# Editing an antibody Fv against a STAS domain-containing protein

The target is a STAS domain-containing protein from Alphaproteobacteria: MTVRLDGQLVRLEGACPVEDAEVLLRLLLASPEAAVDWRACESLHGAVAQVLLASGAPLQGPPASPFLRQWVEPALRAAMRRGGPFPKGEGMP

The starting Fv, numbered sequentially along each chain: VH: QITLKESGPTLVKPTQTLTLTCTVSGFILKFADIHWIRQPPGKALEWLGVIWYDDYKDYNAAFMSRLTITKDNSKNQVVLTMNNMDPVDTATYYCARKKPGQSGMAYWGQGTLVTVSS VL: DIQMTQSPSSLSASVGDRVTITCKASQDIDNHLAWYQQKPGKAPKLLIYDADDRDTGVPDRFSGSGYGTDFTFTISSLQPEDIATYFCQQFDDVPFTFGQGTKLEIK

In silico complex, binder last:
């Protein structure tokens, strides 16, 4: 299982392919107070990242992959600090 | 049930430092962003600052030189410290939280009136 | 800082009237806006988030609309318990500023 609910945490483990985006969305809608634990996440499809951004769910990191830790996590955390889903303009700086 | 409650002194003398504590329950503070907002009597609300769940902080520039927000996740407490208080700082002080991903403060403390007077 | 200009500053209406309050942002804030009700001596209560979504338990006579810079809050049929001050707040950039408020009274 690459995406599962465990108490108030939704865990992302290993490689999270595009199919995980719908599963993640469903879990976060059912558990609006859930945080996402991605410490065991090695990779994730862009659709999964979009669900993280849209949900605003807090992230328990750092993620397992150096690429996610260095490039993806800082961008997601900065985008989530707004009141809405994310800032205007879809491109990252 | 999600609750926030402000506590601290209700009377402070000019130049003194105000320390207010927001005690929370019904959610995990480690994963929450907590905002501080004040309202002078009969006036508009003023946003003071936020401590984000990952300890990053943003302050309103008008108060930044006097304002510090810290937290202790194990105690479910967020602390506002405001130096060099002046009578114009007399206001009701609130801590508040929004739901993740939404533009709106869904949860507010009851507020505490702080009077700054000789 | 993003400035929120709210109008009118006060308003008097009869029970059953349609009431409209506006907020104008000094720059594009997308839908990053909330509306609050505040009764004397109480904390603000969230009514509308994300410009047009009602918070849980908020009656459907309260609605919001707008995108960008111009936002509208509407009470479709005013009730006696709606006497309060109403505020907007933007969430696009810090400081997350409020409108100055609209005091609503019943004739």
């Amino acid at each position: 299982m690459t995406v599962r609910l465990d108490g108030q945490l939704v865990r992302l483990e290993g490689a999270c392919p595009v199919e995980d985006a719908e599963v993640l969305l469903r879990l976060l809608l059912a558990s609006p107070e859930a945080a996402v634990d991605w410490r065991a996440c090695e990779s994730l499809h862009g659709a999964v990242a979009q669900v993280l951004l849209a949900s605003g769910a807090p992230l328990q990191g750092p993620p397992a992959s150096p690429f996610l830790r260095q490039w993806v996590e800082p961008a997601l955390r900065a985008a989530m600090r707004r009141g809405g889903p994310f800032p205007k303009g879809e491109g990252m700086p | 049930q999600i609750t926030l409650k402000e506590s601290g002194p209700t009377l402070v003398k000019p130049t003194q430092t105000l320390t207010l504590t927001c005690t929370v329950s019904g959610f995990i503070l480690k994963f929450a962003d907590i905002h501080w907002i004040r309202q002078p009597p009969g006036k508009a609300l003023e946003w003071l600052g936020v401590i984000w769940y990952d300890d990053y902080k943003d302050y309103n520039a008008a108060f930044m030189s006097r304002l510090t927000i810290t937290k202790d996740n194990s105690k479910n407490q967020v602390v506002l410290t405001m130096n060099n208080m002046d009578p114009v700082d007399t206001a009701t002080y609130y801590c508040a939280r929004k739901k993740p991903g939404q533009s709106g403060m869904a949860y507010w403390g009851q507020g505490t009136l702080v009077t700054v007077s000789s | 800082d993003i400035q929120m200009t709210q109008s009118p500053s006060s308003l008097s209406a009869s029970v059953g009237d349609r009431v409209t309050i506006t907020c104008k942002a000094s720059q594009d804030i997308d839908n990053h806006l909330a509306w609050y009700q505040q009764k004397p001596g109480k904390a603000p209560k969230l009514l509308i988030y994300d410009a047009d979504d009602r918070d849980t338990g908020v009656p459907d006579r309260f609605s919001g609309s707008g995108y960008g810079t111009d936002f509208t809050f509407t009470i479709s049929s005013l009730q006696p318990e709606d006497i309060a001050t109403y505020f907007c707040q933007q969430f696009d950039d810090v400081p997350f500023t409020f409108g100055q408020g609209t005091k609503l009274e019943i004739k």

All structures and binding outcomes here are predicted, and none is measured.

## Round 1

What happens with heavy-chain Phe31Trp and Asp54Gln plus light-chain Asp30Glu and His32Thr? Heavy-chain Phe31 rests against target Leu9, Ala35, Pro58 and Gln60, and heavy-chain Asp54 forms salt bridges with target Arg77 and Arg81. Light-chain His32 meets target Gly84, while light-chain Asp30 has no stable partner.

The set is predicted to be strongly deleterious, so the starting design remains the incumbent. Light-chain Glu30 reaches target Lys88, but heavy-chain Trp31 misses target Leu9 and uncharged heavy-chain Gln54 loses both salt bridges, a plausible cost.

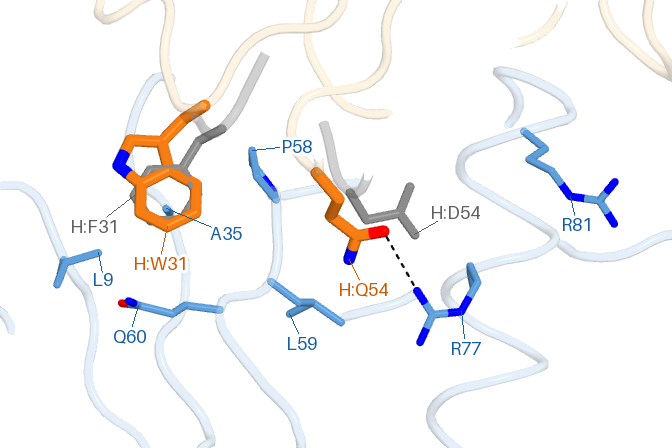
Heavy-chain Phe31Trp and Asp54Gln (old side chains gray, new orange) with target Leu9, Pro58, Arg77 and Arg81 (blue). The close-ups each come from a single predicted structure, whose polar contacts are dashed; a bond that most other predictions lack is treated as absent in the text.

## Round 2

How do heavy-chain Phe27Ser, Ile28Leu and Phe31Leu fare? Of the old residues, Phe27 makes no lasting contact, Ile28 grazes target Gln8, and Phe31 covers the patch around target Pro58.

The variant underperforms badly in silico and is dropped. Heavy-chain Leu31 retains only target Ala35, suggesting that leucine cannot span the patch as a ring does.

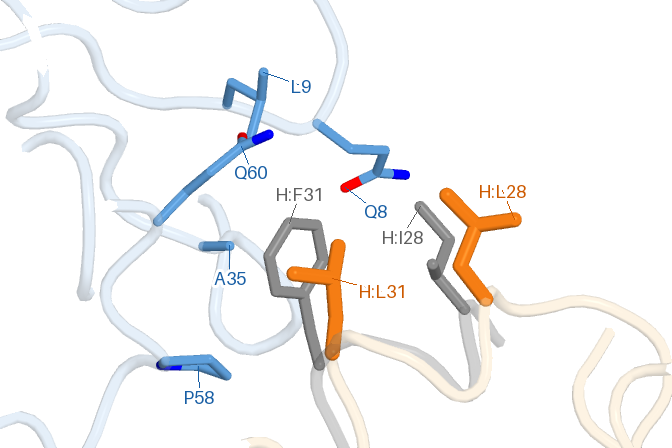
Heavy-chain Phe31Leu and Ile28Leu with target Gln8, Ala35 and Pro58.

## Round 3

What about the conservative heavy-chain edits Phe31Tyr, Trp52Tyr, Tyr53Trp and Lys99Arg? In that chain, Phe31 covers its patch, Trp52 lies against target Arg81, and Lys99 has no regular partner. Heavy-chain Tyr53 contacts target Pro58 and hydrogen-bonds to target Arg77 and the Leu59 backbone.

They are predicted to be highly deleterious, and the incumbent stays. No reliable binding arrangement emerges, so contacts cannot explain the loss.

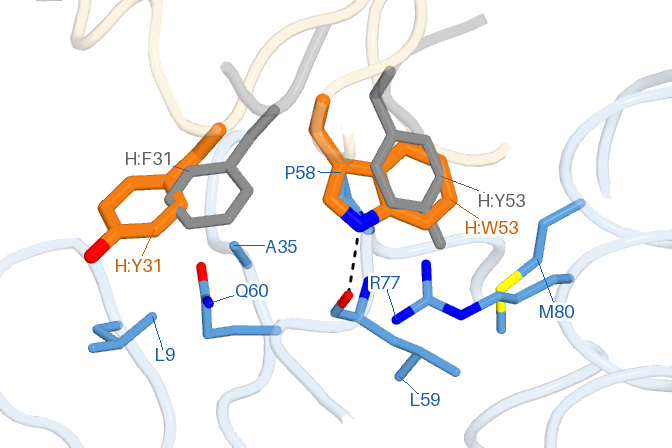
Heavy-chain Tyr53Trp and Phe31Tyr with target Pro58, Leu59 and Arg77.

## Round 4

What follows from heavy-chain Asp54Tyr and Tyr56Glu with light-chain His32Tyr and Phe96Tyr? Heavy-chain Asp54 pairs with target Arg77 and Arg81. Heavy-chain Tyr56 leans on the latter, light-chain Phe96 brushes it, and light-chain His32 meets target Gly84.

This combination outperforms in silico and becomes the incumbent. Target Arg77 now lies against heavy-chain Tyr54 and pairs with heavy-chain Glu56, while target Arg81 pairs with heavy-chain Asp58. Light-chain Tyr32 and Tyr96 hydrogen-bond to the target backbone at Pro85 and Arg81, respectively, and heavy-chain Trp52 and Tyr53 gain target Met80. The benefit may come from adding contacts while both arginines keep acidic partners.

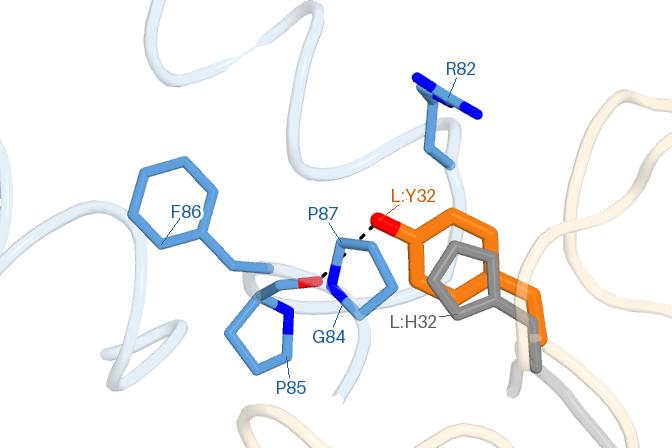
Light-chain His32Tyr with target Arg82, Gly84 and Pro85.

## Round 5

How does heavy-chain Tyr53Arg do alongside light-chain Tyr32Phe, Asp92Thr and Asp93Leu? Heavy-chain Tyr53 nestles against target Pro58, Leu59 and Met80. Light-chain Tyr32, Asp92 and Asp93 respectively bond to target Pro85, pair with target Arg82 and skim target Arg81.

The prediction is strongly deleterious, and nothing is kept. Light-chain Phe32 lacks the hydroxyl for the backbone bond, heavy-chain Arg53 trades target Leu59 for Gly56, and target Arg82 loses salt bridges to light-chain positions 30 and 92. Any of these could contribute.

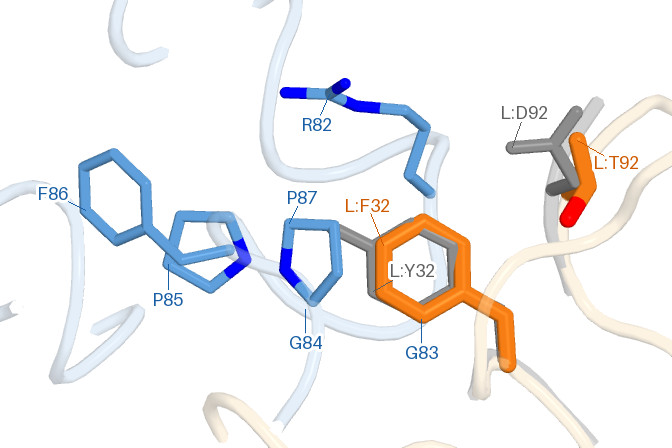
Light-chain Tyr32Phe and Asp92Thr with target Arg82, Pro85 and Phe86.

## Round 6

What comes of heavy-chain Phe31Gln, Trp52Asn and Ser103Leu with light-chain Tyr32Glu? The three rings contact the target around Pro58, Met80 and Arg82, respectively, and the serine grazes target Gly83.

The design underperforms severely in silico and is discarded. Its placement is too uncertain for contacts to be read, though replacing three rings with polar groups probably removes useful packing.

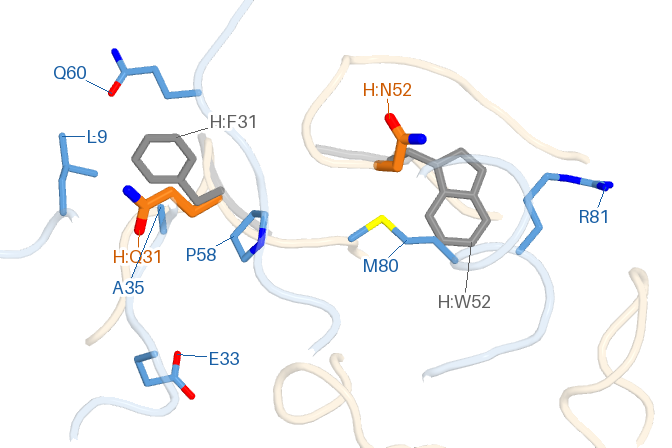
Heavy-chain Phe31Gln and Trp52Asn, overlaid on the incumbent's pose, with target Pro58, Met80 and Arg81.

## Round 7

Where do heavy-chain Tyr54Asp and Gly101Met plus light-chain Asn31Asp lead? The tyrosine rests on target Arg77 and the asparagine on target Pro87, while the glycine lightly touches the target around Gly56 and Gly84.

The trio is predicted to be markedly deleterious and is set aside. Without a dependable model of the complex the cause is unclear, although methionine may restrict a loop that needs glycine's flexibility.

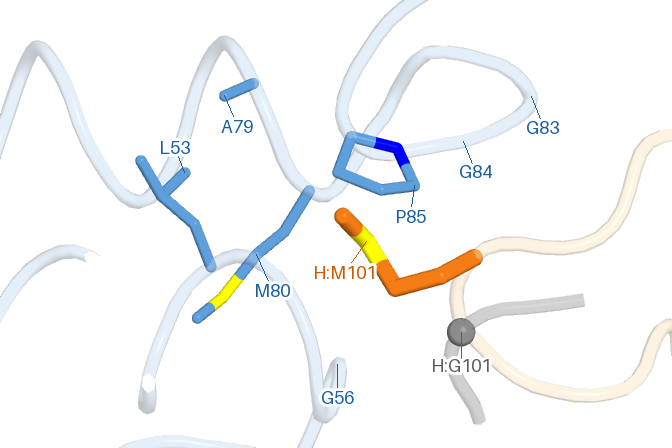
Heavy-chain Gly101Met with target Gly56, Met80 and Gly84.

## Round 8

What do heavy-chain Pro100Leu and light-chain Asp93Ala do? The proline skims target Pro32, Glu33, Ser55 and Gly56, and the aspartate brushes target Arg81.

The pair underperforms in silico, leaving the incumbent in place. Heavy-chain Leu100 gains packing against target Glu33 and Pro58, and light-chain Ala93 still brushes target Arg81, so the contacts do not explain the decline.

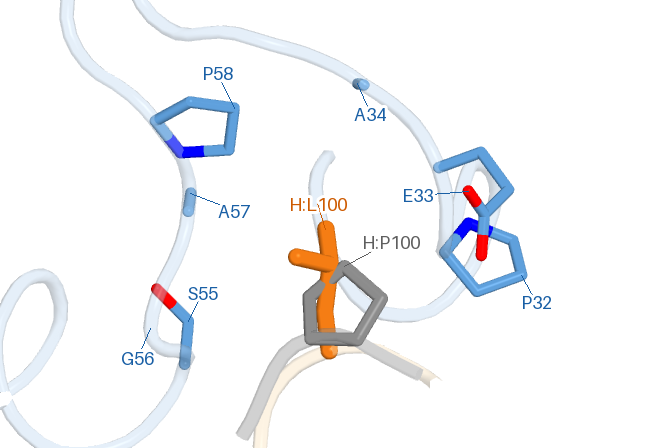
Heavy-chain Pro100Leu with target Glu33, Gly56 and Pro58.

## Round 9

What if heavy-chain Pro100Arg accompanies light-chain Tyr96Phe? The proline makes only glancing contacts, whereas the tyrosine hydrogen-bonds to the backbone of target Arg81.

The result is predicted to be neutral, and the incumbent holds. Heavy-chain Arg100 bonds to the target backbone at Glu33 and Ala34. However, the tyrosine's bond disappears, along with packing on target Met80 and the salt bridge to target Arg77. Gains and losses may cancel.

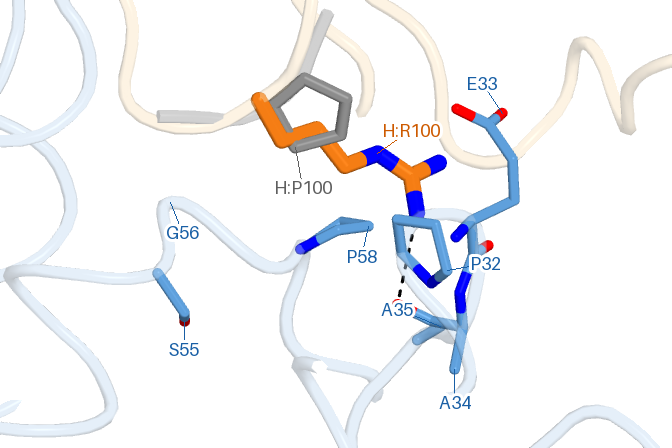
Heavy-chain Pro100Arg with target Glu33, Ala34 and Pro58.

## Round 10

How do heavy-chain Asp58Arg and Gly101Met fare with light-chain Val94Gly? The aspartate forms a salt bridge with target Arg81, which the valine grazes, and the glycine sits loosely near target Gly56 and Gly84.

In silico they underperform by a wide margin and are dropped. Heavy-chain Met101 gains packing on target Gly56, Met80, Gly84 and Pro85, but heavy-chain Arg58 puts positive charge beside target Arg81. Repulsion is a likely contributor, though the methionine, shared with round 7, is also suspect.

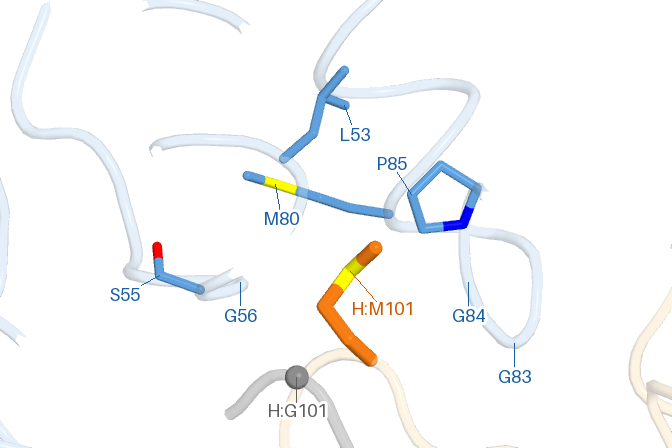
Heavy-chain Gly101Met with target Gly56, Met80 and Pro85.

## Round 11

What results from heavy-chain Phe31Trp with light-chain Asp30Pro and Asp52Tyr? The phenylalanine occupies its usual patch. Light-chain Asp30 pairs with target Arg82 and touches target Pro87, and light-chain Asp52 just reaches target Lys88.

The prediction is neutral, so the edits are not adopted. Light-chain Tyr52 bonds to the target backbone at Gly89 and Gly91, perhaps offsetting the lost salt bridge. Heavy-chain Trp31 trades target Leu9 for Leu59 and seems tolerable in this company.

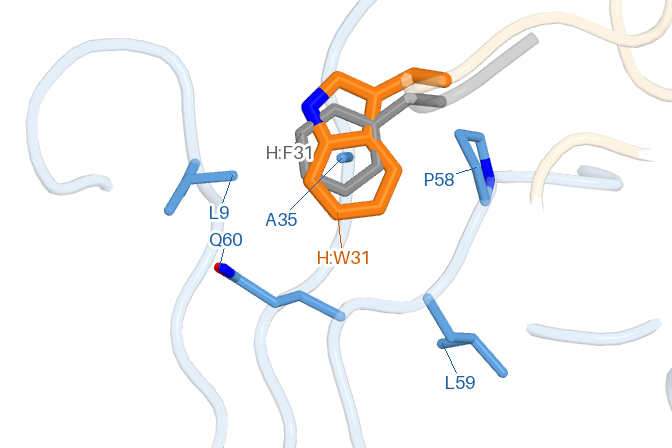
Heavy-chain Phe31Trp with target Leu9, Pro58 and Leu59.

## Round 12

What happens when heavy-chain Pro100Arg joins light-chain Asn31Asp and Asp50Val? The proline skims the target near Glu33, the asparagine rests on target Pro87, and light-chain Asp50 has no consistent contact.

These edits are predicted to be beneficial, and all three enter the incumbent. Heavy-chain Arg100 again bonds to the target backbone at Glu33 and Ala34, while light-chain Asp31 and the Val50 backbone hydrogen-bond to target Lys88. Unlike in round 9, light-chain Tyr96 remains, which may let the new bonds count, but no edit can be credited alone.

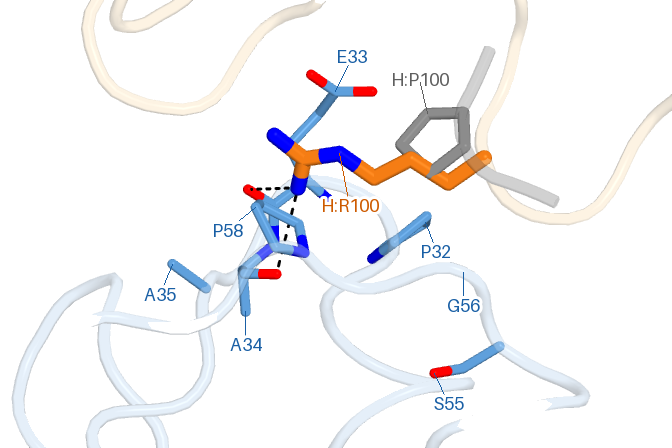
Heavy-chain Pro100Arg with target Pro32, Glu33 and Ala34.

## Round 13

What is the effect of heavy-chain Arg97His and light-chain Phe91Met? The arginine forms a salt bridge with target Glu33, and the phenylalanine lightly touches target Arg81 through Gly83.

The variant underperforms in silico and is not kept. Light-chain Met91 makes the same faint contacts, but heavy-chain His97, shorter and mostly uncharged, loses the salt bridge, the likelier cost. Heavy-chain Arg100 also shifts toward target Leu28, Ser31 and Pro32.

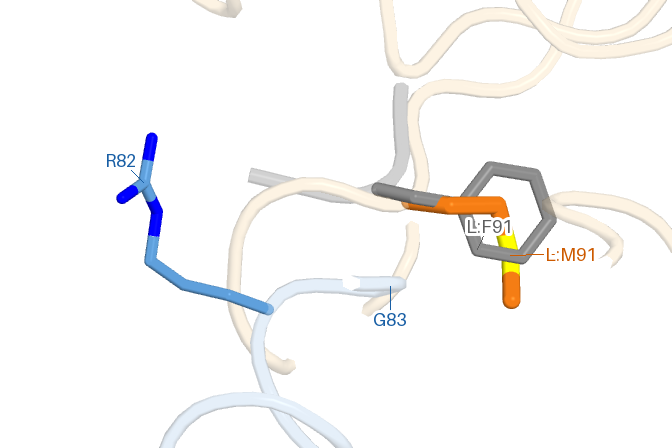
Light-chain Phe91Met with target Arg82 and Gly83.

## Round 14

How about heavy-chain Asp33Asn and Lys98Arg? Both old residues graze target Met80, and the lysine also brushes target Gly83.

The pair outperforms the incumbent in silico and is carried forward. Heavy-chain Asn33 still only grazes target Met80, but heavy-chain Arg98 hydrogen-bonds to that residue's backbone. Heavy-chain Arg100 exchanges its bond to target Glu33 for bonds to target Leu28 and Ser31. Arginine's reach and multiple hydrogen-bond donors may explain the gain, though removing the aspartate's charge could matter too.

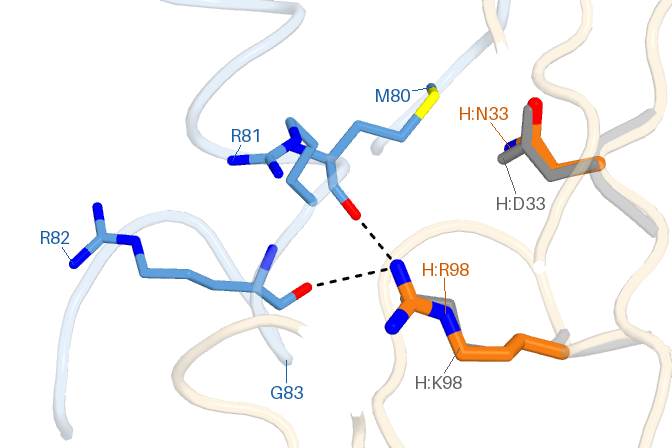
Heavy-chain Lys98Arg and Asp33Asn with target Met80 and Gly83.

## Round 15

What do heavy-chain Tyr53Asn and Glu56Arg bring? The tyrosine lies against target Pro58, Leu59 and Met80, and the glutamate pairs with target Arg77.

They are predicted to be strongly deleterious, and the incumbent stands. Heavy-chain Asn53 keeps the bond to target Leu59's backbone but loses the ring's packing. Heavy-chain Arg56 gives up the salt bridge and sits beside target Arg81. Lost packing and repulsion probably both contribute.

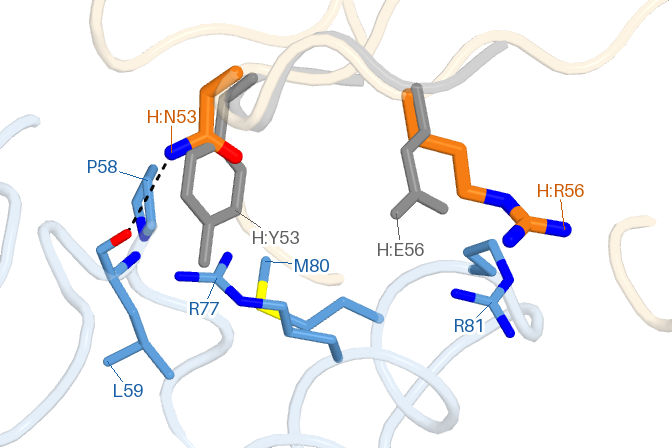
Heavy-chain Tyr53Asn and Glu56Arg with target Leu59, Arg77 and Arg81.

## The resulting design

The best design carries the edits from rounds 4, 12 and 14, has a confidently predicted interface, and far outperforms the start in silico: VH: QITLKESGPTLVKPTQTLTLTCTVSGFILKFANIHWIRQPPGKALEWLGVIWYYDEKDYNAAFMSRLTITKDNSKNQVVLTMNNMDPVDTATYYCARRKRGQSGMAYWGQGTLVTVSS VL: DIQMTQSPSSLSASVGDRVTITCKASQDIDDYLAWYQQKPGKAPKLLIYVADDRDTGVPDRFSGSGYGTDFTFTISSLQPEDIATYFCQQFDDVPYTFGQGTKLEIK

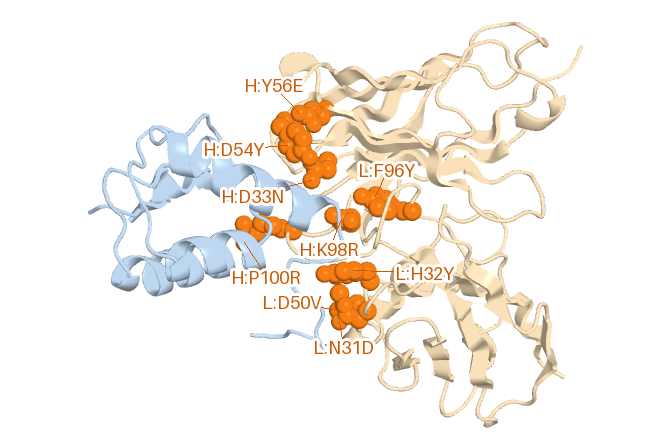
The whole final complex, with the target pale blue, the binder pale orange and side chains that differ from the start as orange spheres.

## What this target wants

The predictions favor aromatic rings at heavy-chain 31, 52 and 53, covering the target around Pro58 and Met80, with heavy-chain Tyr54 against target Arg77. They also favor complementary charges: heavy-chain Glu56, Asp58 and Arg97 face target Arg77, Arg81 and Glu33, respectively, and light-chain aspartates surround target Lys88.

For the target's exposed backbone, the favored partners are hydrogen-bond donors: tyrosines at light-chain 32 and 96, and arginines at heavy-chain 98 and 100.

Because edits come in groups, each preference is an inference. The predictions argue against replacing the central rings with smaller or polar side chains, placing arginine at heavy-chain 56 or 58, putting methionine at heavy-chain 101, or removing a salt bridge without compensation.